# Shaping a minibinder for a DUF2274 domain-containing protein

A phenylalanine sits on a helix of the target, a DUF2274 domain-containing protein, where both helices of a 78-residue minibinder reach it. Elsewhere in the site, a target strand pairs with the binder's first strand, while the binder's second strand lies against the target's helical surface.

Target sequence: MSKLRLGPIAEDRPVKVTVELSGGVMRDLADYARVHARANGLTEPLPVERLIAPMIERFMSGDREFGKLRRRS

Starting binder: SSSSSTRSVLLLLLAIALFAIADALENVDSESDEVRVRIYLKDEDGDDFAESEMTFPKRDAPAIRRTGERYLERRLRS

Predicted complex (target, then binder):
Amino acid sequence: MSKLRLGPIAEDRPVKVTVELSGGVMRDLADYARVHARANGLTEPLPVERLIAPMIERFMSGDREFGKLRRRS
Amino acid sequence: SSSSSTRSVLLLLLAIALFAIADALENVDSESDEVRVRIYLKDEDGDDFAESEMTFPKRDAPAIRRTGERYLERRLRS
Repeated sequence: MSKLRLGPIAEDRPVKVTVELSGGVMRDLADYARVHARANGLTEPLPVERLIAPMIERFMSGDREFGKLRRRS
Repeated sequence: SSSSSTRSVLLLLLAIALFAIADALENVDSESDEVRVRIYLKDEDGDDFAESEMTFPKRDAPAIRRTGERYLERRLRS
């Protein structure tokens, strides 16, 4: 117990990345959410903010060159 | 071919997002090996309408950029 002492806690703030969407892209995101809901038996589409990270991760994990570059760098 | 191309527009979005993420990772002042990235989507009026957060190792930036380039190349060769 006496050996447990917390030092300063480093807090990393998120780095902001902004992507501007056209109306066409926004509509395509909504359509994607509807198709995803239908394919997975959801009663309603998930919010776009819930889909962004999984979509990015799927694209990266599905790219064999990404896996190679990640291991070499 | 005139098949539905909803996914090709999404590929462009993802490529743009990957470039922005790679730029953020390369330009961050943090000494940390991993960077939390908050992704904001803005509508046509410039208002934020969605946000998401992901964590990336800084050393992944070249690979992330390359993935974005590959998707853009597919988009441009349509």

All structures and outcomes here are computed, and none has been confirmed by experiment. Each candidate is made from the working design, the best so far, and compared with it. Residues belong to the binder unless identified as the target's.

## The paired strand

Problem: L41 rests against target V19, L21 and I52, while E51, on the second strand, grazes target E49. What does L41V/E51R do?

Solution: Predicted affinity decreases. V41 keeps target L21 and I52 but loses V19, and R51 finds no steady partner. The shorter valine may leave hydrophobic space unfilled, though either substitution could be responsible.

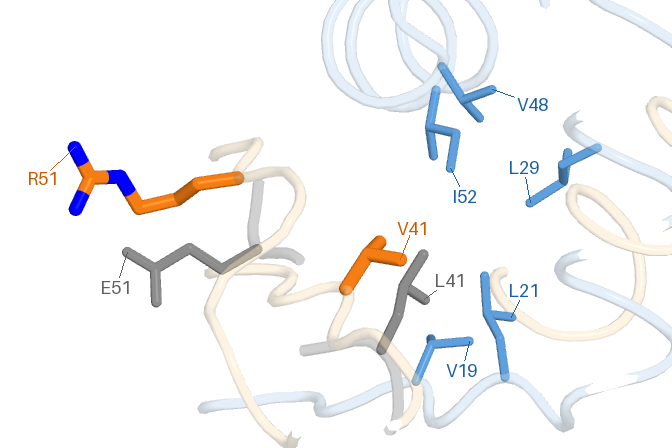
L41V/E51R near target V19, L21 and I52, with old side chains gray, new ones orange and target residues blue. Throughout, dashed lines are the polar contacts of just the one model drawn; only those that persist from model to model count as bonds in the text.

Problem: I21, in the first helix, skims target V17 and I56. R38 and K42 pair with the target backbone, R38 also touching target P14, and K42 target T18 and E20. How does I21L/R38Q/K42Y fare?

Solution: The calculation strongly disfavors it. The binder cannot be placed reliably, so there are no contacts to explain the loss.

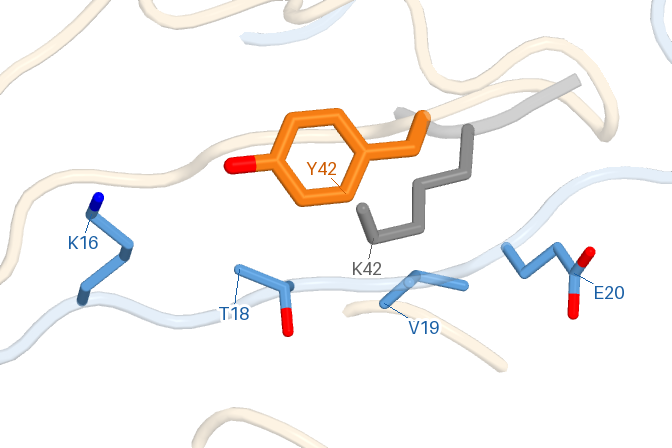
K42Y beside target K16, T18, V19 and E20.

Problem: R38 lies against target P14, and R66, in the second helix, against target L69. What follows from R38L/R66E?

Solution: Predicted affinity increases, and this becomes the working design. Both positions keep their contacts, and D48 gains a salt bridge to target K16. Leucine may suit the nonpolar proline ring, or reduced positive charge may ease the approach to the target's basic residues.

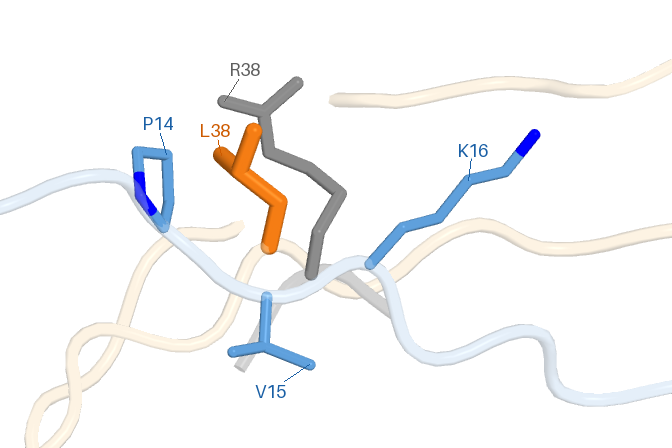
R38L beside target P14, V15 and K16.

Problem: L38 now covers target P14, and Y71, in the second helix, hydrogen-bonds to target D63. Where does L38W/Y71R lead?

Solution: The candidate is disfavored. W38 gains no partners, while R71 touches target F59 and D63 and hydrogen-bonds to the F59 backbone instead. First-helix contacts also shift, so the new side chains may disturb how the binder sits.

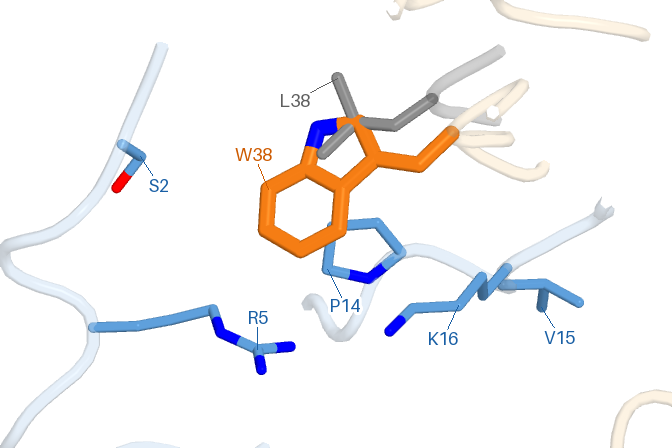
L38W with target R5, P14, V15 and K16.

## The second helix and second strand

Problem: I64, in the second helix, touches target F66. What happens with I64M alone?

Solution: The calculation favors it, and M64 joins the working design. It reaches target M60 as well as F66, probably because a long, flexible side chain can extend where branched isoleucine cannot. Farther away, T6 gains a hydrogen bond to target D28.

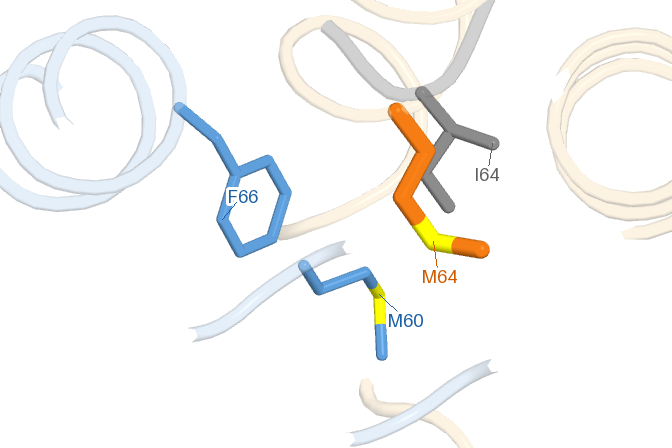
I64M with target M60 and F66.

Problem: On the second strand, A50 touches target E49, E51 only brushes it, and M54 lies across target A53, I56 and E57. What is the effect of A50I/E51A/M54N?

Solution: Predicted affinity decreases sharply. I50 hardly reaches target E49, A51 meets target E49 and I52, and N54 trades its packing for a hydrogen bond to target E57. A polar bond, competing with water, may be poor compensation for lost hydrophobic cover.

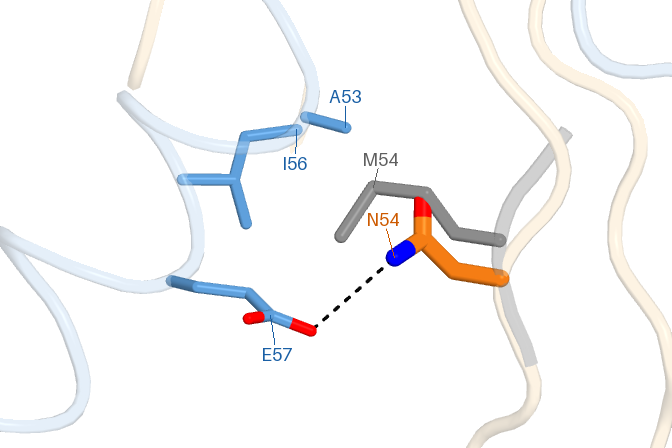
M54N near target A53, I56 and E57.

## The first helix

Problem: L10 sits against target D28, L29 and Y32, and L14 against target M55, I56 and F59. A20 just reaches target V17. How does L10M/L14F/A20K compare?

Solution: It is heavily disfavored. M10 exchanges target D28 for M55, F14 keeps the same partners, and K20 hydrogen-bonds to the backbone of target T18. T6 loses target D28 and L13 loses target L21, suggesting that the helix is nudged out of place.

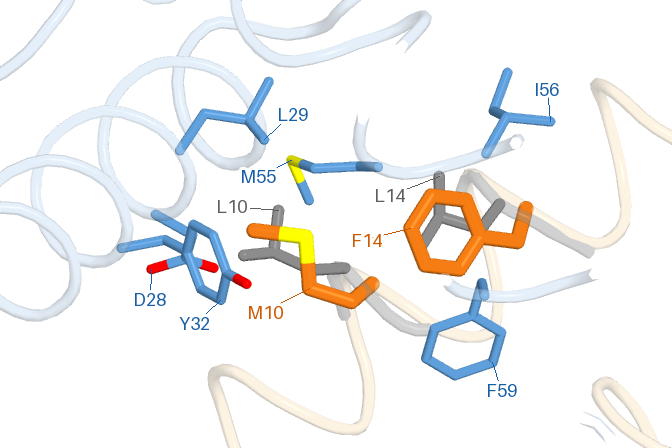
L10M/L14F among target L29, Y32, M55, I56 and F59.

Problem: Suppose L14 stays, and the substitutions at L10 and A20 accompany one at I39, a first-strand residue grazing target V17 and I56. What does L10M/A20K/I39L give?

Solution: Again, predicted affinity decreases greatly. M10 meets target Y32 and M55 but leaves D28 and L29. K20 lies along target V17 to V19, and L39 touches target V17. Suspicion falls on the shared L10M and A20K, which these candidates cannot separate.

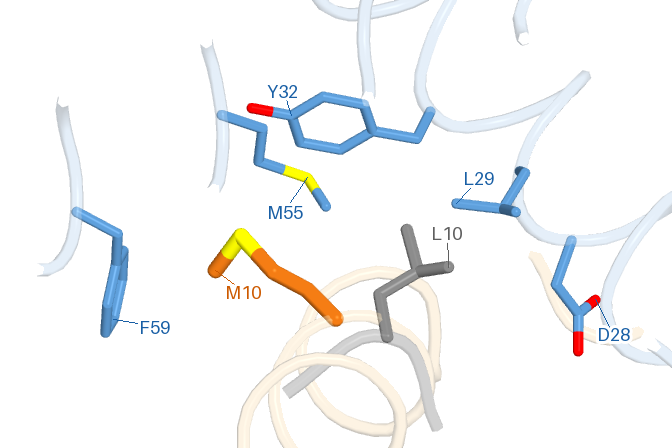
L10M with target D28, L29, Y32 and M55.

## From the second helix to the sheet

Problem: In the second helix, R59 has a backbone hydrogen bond with target S73, while Y71 touches target F59 and hydrogen-bonds to target D63. What comes of R59K/Y71H?

Solution: Predicted affinity is essentially unchanged, and the working design stays. K59 has no lasting contact, but H71 reproduces both tyrosine interactions. A ring able to hydrogen-bond seems sufficient here.

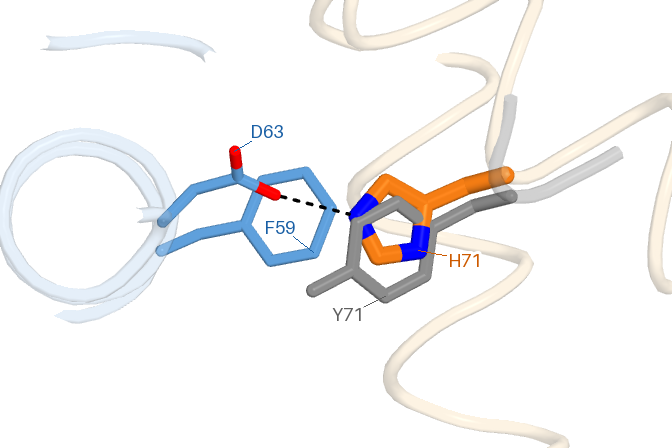
Y71H beside target F59 and D63.

Problem: I39 skims target V17 and I56, Y40 covers target K16 and T18, and S52, on the second strand, meets target I52. How is I39L/Y40E/S52V judged?

Solution: The calculation shows no clear preference, so nothing is carried forward. L39 touches target V17, E40 adds a hydrogen bond to target T18, and V52 keeps target I52. Losses elsewhere, including the bond from T6 to target D28, may offset any gain.

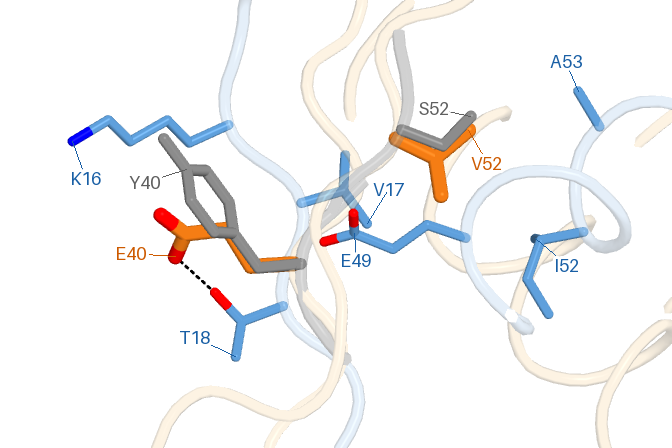
Y40E/S52V with target K16, T18, E49 and I52.

Problem: L41 still contacts target V19, L21 and I52, with E51 at the fringe of target E49. What about L41Y/E51G?

Solution: There is a large decrease in predicted affinity. Y41 keeps those partners and adds target E49, while G51 has none that persist. Contacts alone do not explain this. Tyrosine may crowd a leucine-sized space, and glycine may loosen the strand.

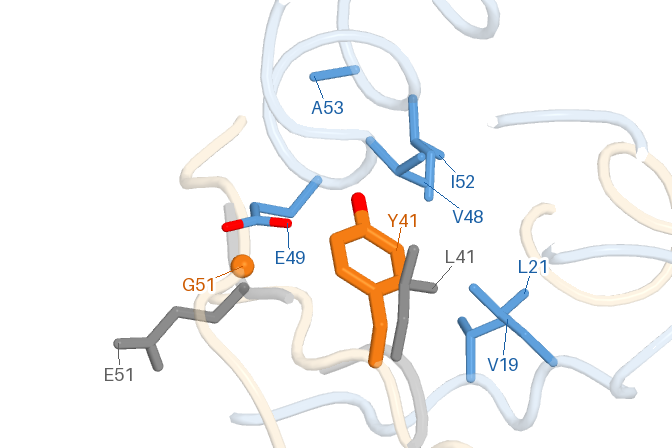
L41Y/E51G near target V19, L21, E49 and I52.

## Contacts along both helices

Problem: L10 meets target D28, L29 and Y32, and T67 meets target F66. On the first strand, R36 touches target P14 and hydrogen-bonds to the target backbone at D12 and V15. What results from L10F/R36H/T67V?

Solution: The calculation disfavors it by a wide margin. F10 leaves target D28 and L29 for M55, H36 loses the bond to target D12, and V67 adds target F59 and E65. Binder R70 switches its salt bridge from target D63 to E65. As with methionine, position 10 may fit less well without leucine.

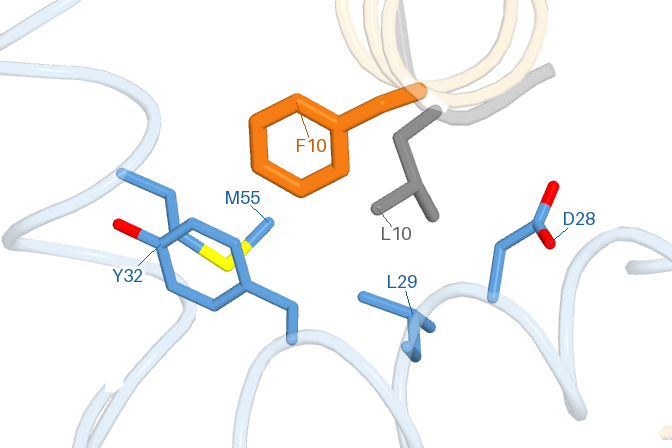
L10F among target D28, L29, Y32 and M55.

Problem: L11 touches target F59, A63 lies against target F66 and L69, and binder R70 forms a salt bridge with target D63. How does L11I/A63P/R70Q turn out?

Solution: Predicted affinity decreases steeply, and no dependable complex emerges. Proline could disrupt the second helix, and glutamine cannot form the salt bridge, but neither cause is established.

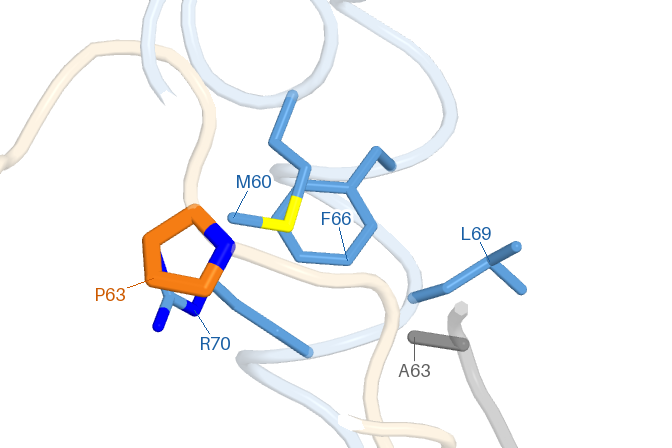
A63P overlaid on the working design's pose, near target M60, F66, L69 and R70.

Problem: S2, near the chain's start, has no regular partner, L14 contacts target M55, I56 and F59, and E51 brushes target E49. What does S2A/L14V/E51Q change?

Solution: This candidate is disfavored. A2 remains free, Q51 grazes target E49 and I52, and V14 retains leucine's partners. Valine, shorter and less suited to helices, may hold them less snugly, and M64 also loses target M60.

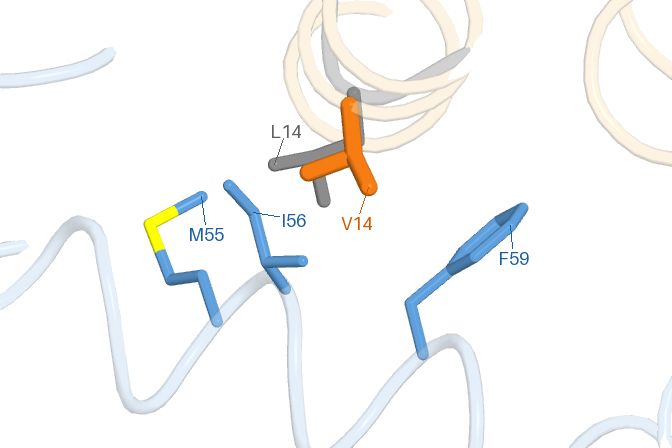
L14V against target M55, I56 and F59.

## The strands and the polar contacts

Problem: V37, on the paired strand, touches target V17. Salt bridges join binder D60 to target R70 and binder R70 to target D63. What is the verdict on V37Y/D60W/R70H?

Solution: It is strongly disfavored, with no trustworthy placement of the binder. Removing charged partners and adding bulky rings are both plausible causes.

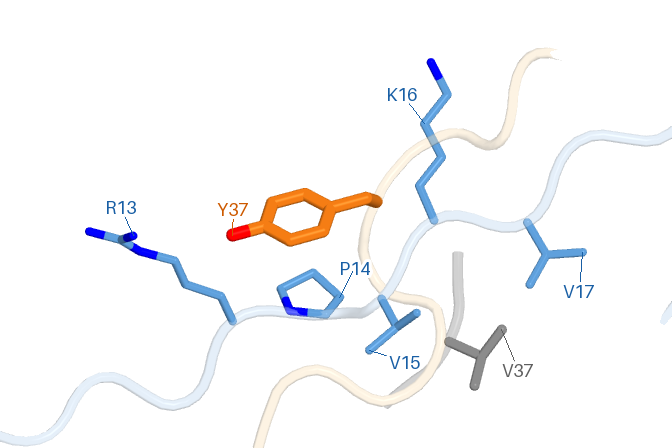
V37Y overlaid on the working design's pose, beside target P14, V15, K16 and V17.

Problem: V9, in the first helix, touches target V25, Y40 covers target K16 and T18, and S52 meets target I52. Where does V9S/Y40E/S52V land?

Solution: Predicted affinity increases, and all three substitutions are kept. S9 hydrogen-bonds to target D28 as T6 gives up that bond. E40 hydrogen-bonds to target T18, and V52 spreads over target E49, I52 and A53. Because Y40E/S52V makes little difference alongside I39L, serine may supply the gain, although I39L could instead mask a benefit of the pair.

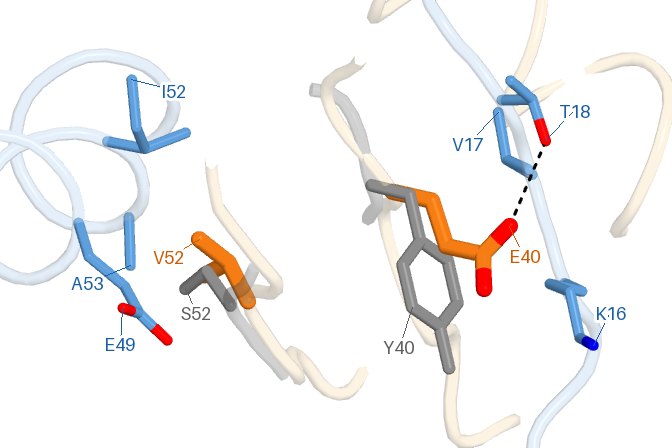
Y40E/S52V with target K16, T18, E49, I52 and A53.

## The whole interface

The best design carries V9S/R38L/Y40E/S52V/I64M/R66E. Its interface is modelled with confidence, and its predicted affinity is far above that of the start.

Final binder: SSSSSTRSSLLLLLAIALFAIADALENVDSESDEVRVLIELKDEDGDDFAEVEMTFPKRDAPAMRETGERYLERRLRS

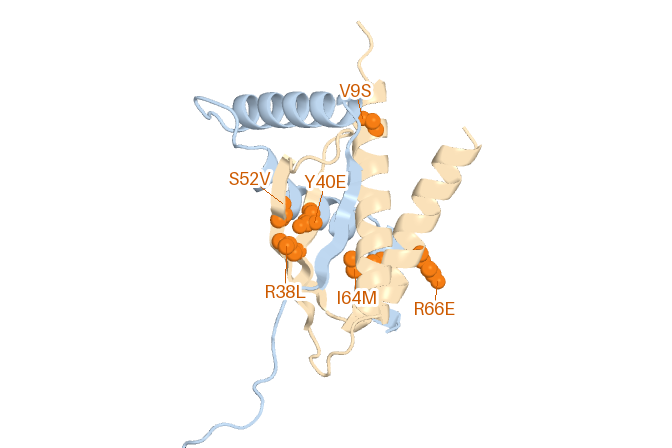
The final complex, with the target pale blue, the binder pale orange and side chains that differ from the start as orange spheres.

The predictions favor a binder whose residues 36 to 42 pair, backbone to backbone, with target V15 to L21, supported by moderately sized hydrophobic side chains. That means leucine at 10 for target L29 and Y32, at 14 for target M55, I56 and F59, and at 41 for target L21 and I52. Methionine appears to suit position 54, over target A53 and I56, and position 64, against target M60 and F66. Only I64M has its benefit isolated, while L38, V52 and E66 arrive in favored combinations.

Around this core, the favored design matches polar partners: S9 with target D28, E40 with target T18, D60 with target R70, and binder R70 with target D63. Position 71 accepts a hydrogen-bonding ring, either tyrosine or histidine, beside target F59.

The warnings all come from combined substitutions. They argue against replacing the core leucines, making position 54 polar, adding bulky aromatics at 37, 38, 41 or 42, removing the second helix's salt bridges, and putting proline in that helix or glycine in the second strand.